Interface mutations in a minibinder against Halopseudomonas FlaG

The binder covered a surface of the Halopseudomonas flagellar protein FlaG where helices meet strands, forming a hydrophobic patch bordered by charged side chains. All structures and binding outcomes described here were computed, not measured.

Target sequence: MTVAQPVTEARKNDSMTEPDREQVLAAVADMQDYVQAAGRNIQFQLDDDSGRMVVKVTEASTGDVIRQMPSEEALRLAGNLAEMRSVLFSGEV

Starting 90-residue binder: SPEEEEAAKRRMLQLLQSATMFLEIIVNSMSENDPHLEKMLKITQNLMKIVKRQSKKAPKYRAQYKKTFKDLKKLEKKLKKKIKARDAAQ

The two are predicted to dock like this:
């Protein structure tokens, strides 16, 4: 989303159906910053060799793959980082 | 409105699924000597409580919540195993 001021009624779903490469790279960077700040030796990498964007999650020192996820799932995960903390604390009894 | 309530329930499920996936990534990266094993166990157990409570509020999504709880239970077991292995080595 640039500084354009779109009509709000019909447009909110367009950004959720087809992630672009820059969006996915930003999500990768956000997740990378989070795990690095937490002291985790985890690497998030965009892999688009297959014609589909996949985010690989690896153990950085060995290169072992922990998980792969579609770019849409990676965007949801990255977009939820801040709110996941809120959900966890709102549920404490 | 009903549409807003349904959207909120769907978003809550998605958030909890994302949190579970992120915990899985972290736990699978932890050695038995990680200084944060007990903290991660507490986080996992707290999330299990949240998932169970939210499942009651959103019966439409009960199956998805059941799967999420099962995944968290597996993570809890992994963390307890790592802690036991650490304690046995001391």
């Amino acid at each position: 989303m640039t500084v354009a001021q779109p009509v709000t009624e019909a447009r909110k779903n367009d950004s959720m159906t087809e992630p672009d490469r820059e969006q996915v790279l930003a999500a990768v960077a956000d997740m990378q910053d989070y795990v690095q700040a937490a002291g985790r030796n985890i690497q998030f990498q965009l892999d688009d060799d297959s014609g589909r964007m996949v985010v690989k999650v690896t153990e950085a020192s060995t290169g072992d793959v922990i998980r792969q996820m579609p770019s849409e799932e990676a965007l949801r995960l990255a977009g939820n980082l801040a709110e996941m903390r809120s959900v966890l604390f709102s549920g404490e009894v | 409105s009903p549409e807003e309530e349904e959207a909120a329930k769907r978003r809550m499920l998605q958030l909890l699924q994302s949190a579970t996936m992120f915990l899985e990534i972290i736990v699978n990266s932890m050695s038995e000597n990680d200084p944060h094993l007990e903290k991660m166990l507490k986080i996992t157990q707290n999330l299990m409580k949240i998932v169970k409570r939210q499942s009651k509020k959103a019966p439409k999504y009960r199956a998805q919540y059941k799967k999420t709880f099962k995944d968290l239970k597996k993570l809890e077991k992994k963390l307890k195993k790592k802690i036991k292995a650490r304690d046995a080595a001391q």

Binder helix 1 initially supplied most contacts, with F22 among the target's helices and I25 on its strands. Binder R11, E24 and D34 formed salt bridges with target E83, R67 and R40, respectively. Each variant was made from, and compared with, the best design so far, called the working design. Below, residues belong to the binder unless assigned to the target.

1. Q14D+M21F changed two helix 1 residues: Q14 grazed target N80, and M21 lay against target R67, M69 and E73. The pair was predicted to leave the binder weaker and was dropped. F21 kept target R67 and M69 but lost E73, and the R11 salt bridge disappeared. The rigid ring may have fitted poorly, although Q14D could have contributed.

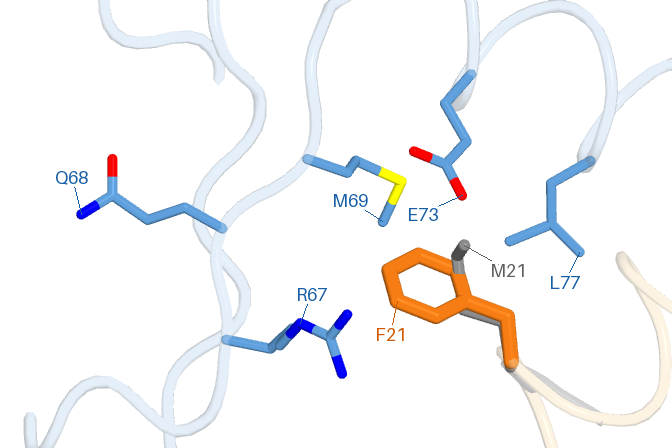
M21F, with the old side chain gray, the new one orange, and target residues including R67, M69 and E73 blue. The close-ups each come from a single predicted structure, whose polar contacts are dashed; the text follows the consensus of the predictions, so the two can differ.

2. I43K put a charge in helix 2, where isoleucine rested on target L88. The computed binding call was essentially no change, and I43 stayed. Lysine only brushed target L88 and F89, suggesting that the original contact contributed little at this stage.

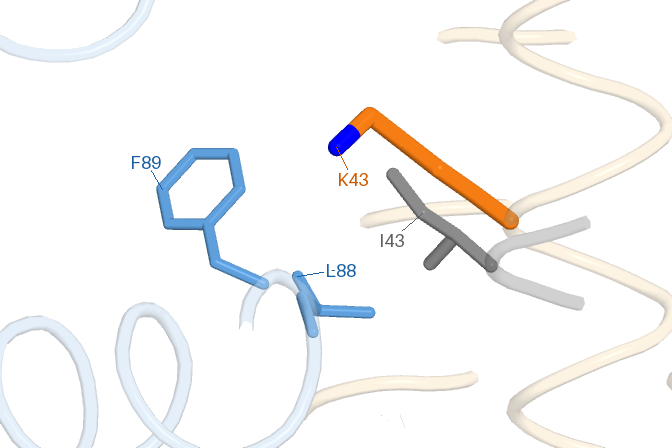
I43K beside target L88 and F89.

3. F22Y+I26V altered helix 1, where F22 contacted target Y34, V35, L77, L81 and M84, and I26 skimmed target R40 and I42. The predicted effect on binding was favorable, and this became the working design. Y22 retained target Y34 and M84, while V26 settled against target R40. A more polar ring or a smaller neighbor may have improved the fit, but their effects were not separated.

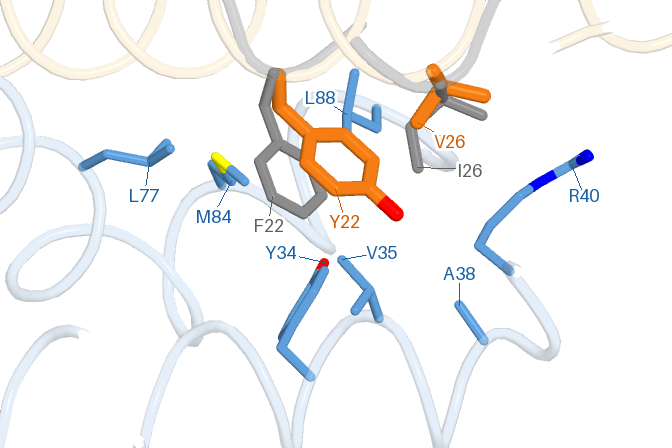
F22Y+I26V with target residues including Y34, R40 and M84.

4. R11Q removed a helix 1 charge that by now made only slight contact with target E83. It left the binder weaker in the prediction and was discarded. Glutamine found no steady partner, and the binder shifted on the target. Arginine may have helped orient the helix through longer-range attraction to the acidic side chain.

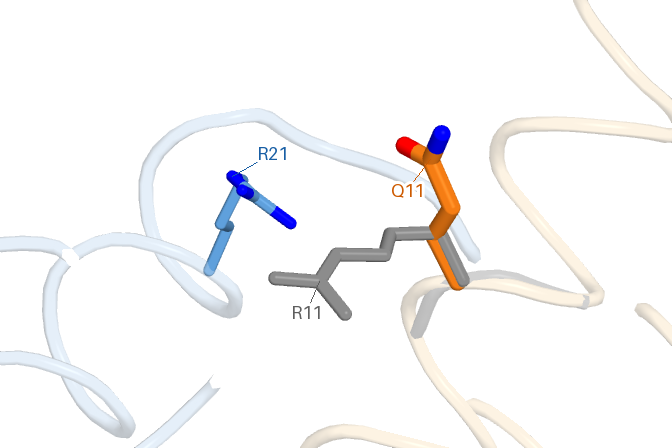
R11Q and target R21, with the old binder laid onto the new pose.

5. S29K+I50L replaced a helix 1 serine lying against target I42 and a helix 2 isoleucine grazing target V87 and G91. The modelled binding call was a large loss, and neither mutation was kept. The binder could not be placed reliably. A long, charged lysine might crowd the hydrophobic strand residue, though I50L could share the responsibility.

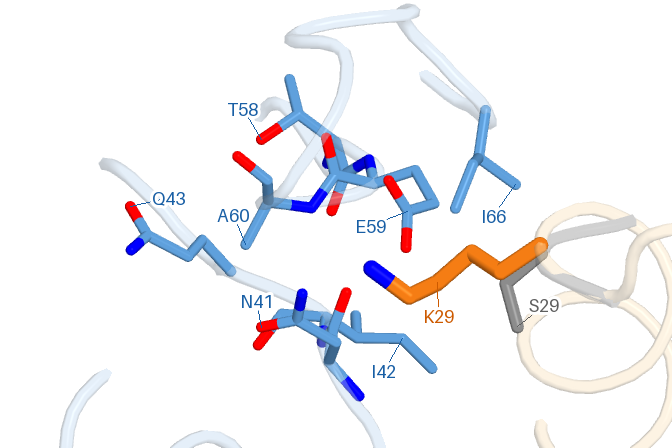
S29K laid onto the earlier design's pose, near target I42, E59 and I66.

6. L15N exchanged a helix 1 leucine, resting on target N80 and E83, for a shorter amide. Its predicted effect on binding was strongly unfavorable, so L15 stayed. No dependable binding arrangement emerged. This single change suggested that the position needed nonpolar bulk against the target helix, even beside polar residues.

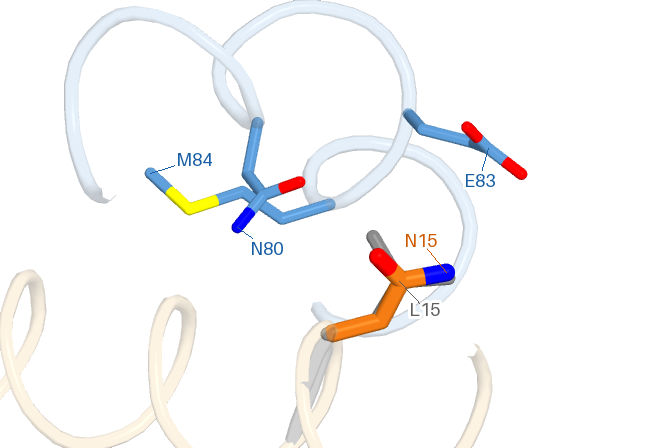
L15N superimposed on the earlier design's pose, with target N80, E83 and M84.

7. L47N made the same exchange in helix 2, where leucine lightly touched target V87 and L88. It was predicted to make the binder stronger and was carried forward. N47 hydrogen-bonded to the backbone of target L88, while L15 gained target M84 and L88, and L16 also reached target L88. Replacing a marginal hydrophobic contact with a directional bond probably helped seat both helices.

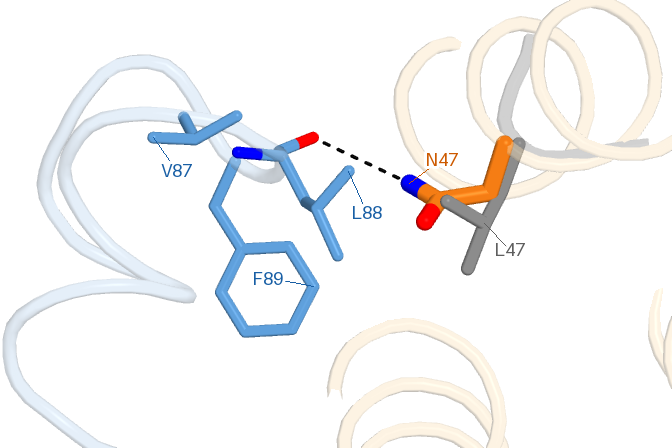
L47N beside target V87, L88 and F89.

8. Y22F+N47L restored two starting residues. Y22 by then contacted target Y34, V35, M84, F89 and V93, and Y22 and N47 bonded to the target backbone at V93 and L88, respectively. The computed call was a large loss of binding, and the working design stood. Both hydrogen bonds vanished, F22 lay against target V35, L77 and L81, and L15 and L16 lost target L88. The two polar groups may together have secured the target's C-terminal segment.

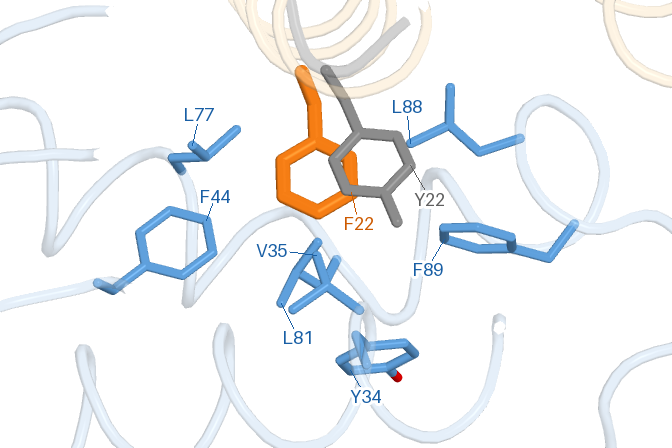
Y22F among target residues including V35, L77 and L81.

9. N46F enlarged a helix 2 residue that scarcely reached target L88. The predicted effect on binding was about neutral, and N46 was retained. The ring did pack against target L88, so extra hydrophobic contact at this edge apparently offered little.

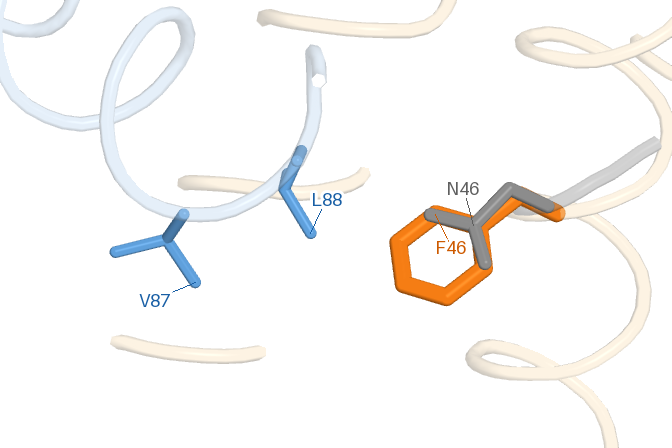
N46F beside target V87 and L88.

10. M21L+E24D shortened two helix 1 side chains: M21 contacted target R67, M69 and E73, and E24 paired with target R67. The result was a stronger predicted binder and the new working design. L21 met target R67, E73 and L77, while D24 preserved the salt bridge. Less flexible side chains may have been cheaper to fix in place, although neither mutation was tested alone.

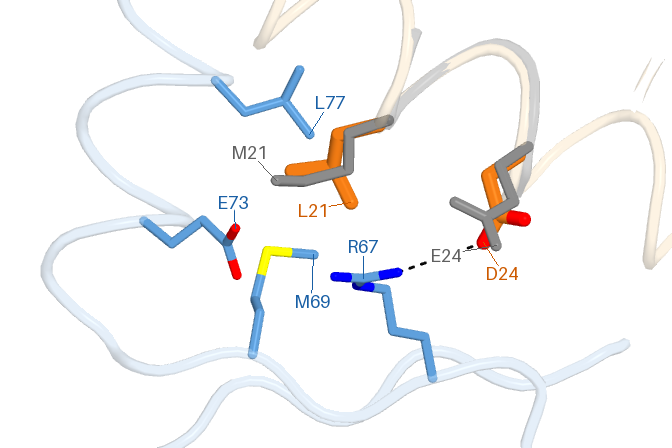
M21L+E24D with target R67, M69, E73 and L77.

11. D24Y+M40Q replaced the aspartate paired with target R67 and a helix 2 methionine resting on target V93. The modelled binding call was little change, and the pair was not adopted. Y24 lay against target I66 and R67, Q40 brushed target R40, and L15 lost its hydrophobic partners. New aromatic packing may have offset the lost salt bridge and other contacts.

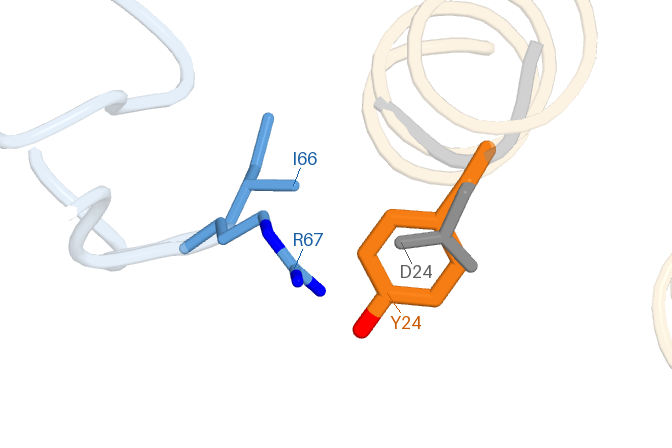
D24Y beside target I66 and R67.

12. L21D+I25A changed helix 1 where L21 contacted target R67, E73 and L77, and I25 covered target I42 and V57. The predicted effect on binding was strongly unfavorable, and both mutations were dropped. No reliable complex was obtained. Aspartate may have been repelled by target E73, while alanine probably left the hydrophobic strand surface poorly covered.

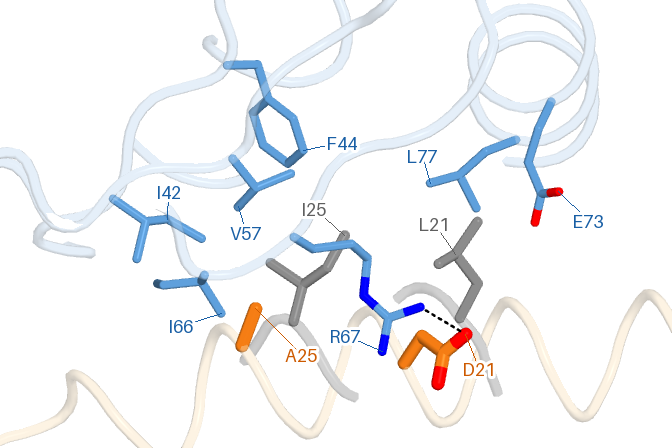
L21D+I25A with target residues including I42, V57, R67 and E73.

13. L23A+I25F trimmed a helix 1 leucine touching target F89 and enlarged the residue over target I42 and V57. The pair left the binder weaker by computation and was set aside. A23 had no steady contact, whereas F25 reached target F44, V57, R67, M69 and L77. L15 lost target V87 and L88, and K39 lost its backbone bond to target E92. Losses along the target's C-terminal segment may have outweighed the ring's broader reach.

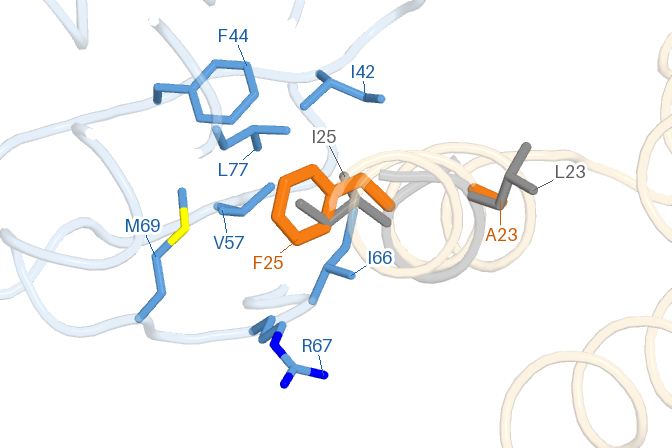
L23A+I25F with target residues including I42, F44, V57 and M69.

14. I25V+N47Y shortened the side chain on target I42 and V57 and replaced the amide bonded to target L88. The predicted binding call was a large loss, so neither was kept. V25 retained both partners, while Y47 leaned on target L88 without the hydrogen bond. Losing that bond was the likelier cause, consistent with variant 8, though valine could also have mattered.

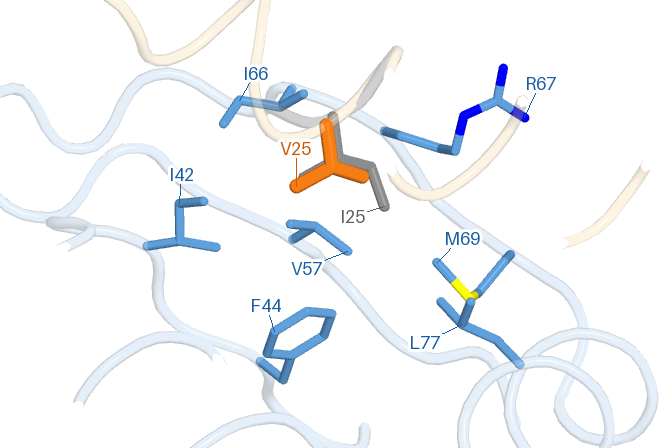
I25V among target residues including I42, F44 and V57.

15. L16F+Y22Q altered the helix 1 leucine on target L88 and the tyrosine spanning target Y34, V35, M84, F89 and V93. The computed effect on binding was strongly unfavorable, and the variant was discarded. Its position on the target was uncertain. Glutamine can form hydrogen bonds but probably could not replace the ring's broad surface; crowding by F16 also remained possible.

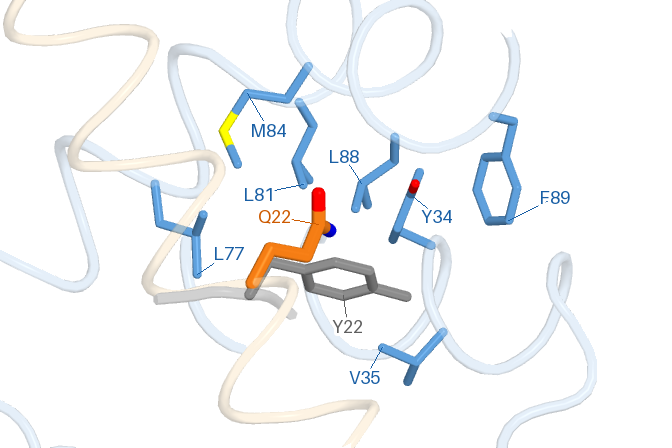
Y22Q with target residues including Y34, V35, M84 and F89.

16. L21V placed a smaller branched residue where leucine met target R67, E73 and L77. It was predicted to leave an about equally good binder, and L21 stayed. Valine kept target R67 and E73 but not L77, while I25 gained target R67. The contact with target L77 therefore seemed dispensable.

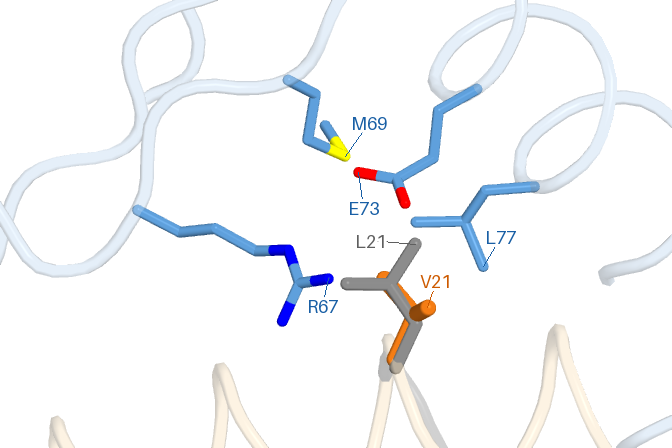
L21V with target R67, M69, E73 and L77.

17. Y22E replaced only the tyrosine, which lay among target Y34, V35, M84 and F89 and bonded to target V93. The modelled binding call was a large loss, and Y22 was retained. No trustworthy placement was found. A carboxylate was probably costly to bury among these largely nonpolar residues, and it offered no ring to fill the space.

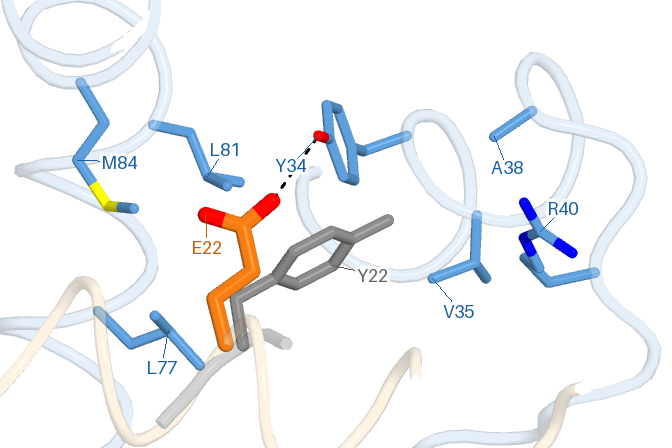
Y22E with target residues including Y34, V35 and M84.

18. L16G+I43V removed the side chain on target L88 and shortened one lying on target F89 and V93. The predicted effect on binding was roughly neutral, and the working design stood. G16 only grazed target L88, V43 kept both partners, and K39 lost its bond to target E92. A19 gained contact with target L88, which may have compensated for the missing leucine.

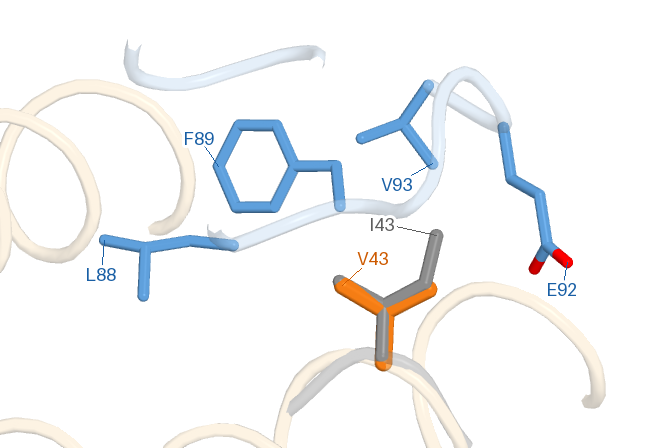
I43V beside target L88, F89, E92 and V93.

19. L21I moved the branch point of the side chain contacting target R67, E73 and L77. It left predicted binding about as strong and was not adopted. Like valine, isoleucine kept target R67 and E73, suggesting that this site accepted several branched aliphatic shapes.

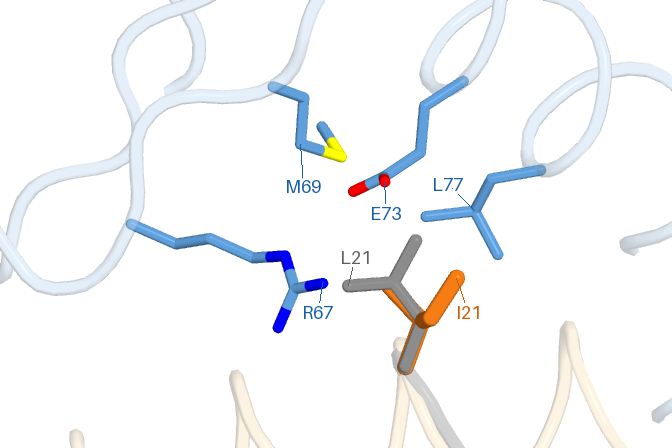
L21I with target R67, M69, E73 and L77.

The best design overall was variant 10, carrying M21L+F22Y+E24D+I26V+L47N. It was predicted to bind far better than the starting design, with a confidently modelled interface.

Final sequence: SPEEEEAAKRRMLQLLQSATLYLDIVVNSMSENDPHLEKMLKITQNNMKIVKRQSKKAPKYRAQYKKTFKDLKKLEKKLKKKIKARDAAQ

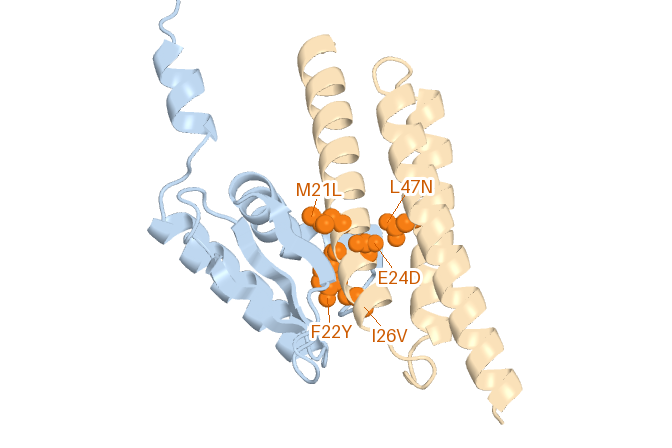
The final complex, with the target pale blue, the binder pale orange, and side chains that differ from the start shown as orange spheres.

The predictions favored a largely hydrophobic helix 1 face, supported by hydrogen bonds to the target's C-terminal backbone. The clearest preferences were leucine at 15, against target N80, E83, M84, V87 and L88; tyrosine at 22, combining ring packing with a bond to target V93; and asparagine at 47 in helix 2, bonding to target L88. Position 21 suited leucine, valine or isoleucine. Isoleucine at 25 over the target's strands, valine at 26 and a small residue at 29 were supported only by paired mutations. Arginine was preferred to glutamine at 11, while the salt bridge from position 24 appeared replaceable.

Positions 16, 40, 43 and 46 tolerated some change, and extra aromatic contact did not in itself improve predicted binding. The predictions argued against asparagine at 15, nonaromatic polar residues at 22 and loss of the backbone hydrogen bonds from 22 and 47. Less certainly, they disfavored aspartate or phenylalanine at 21, large size changes at 25 and lysine at 29.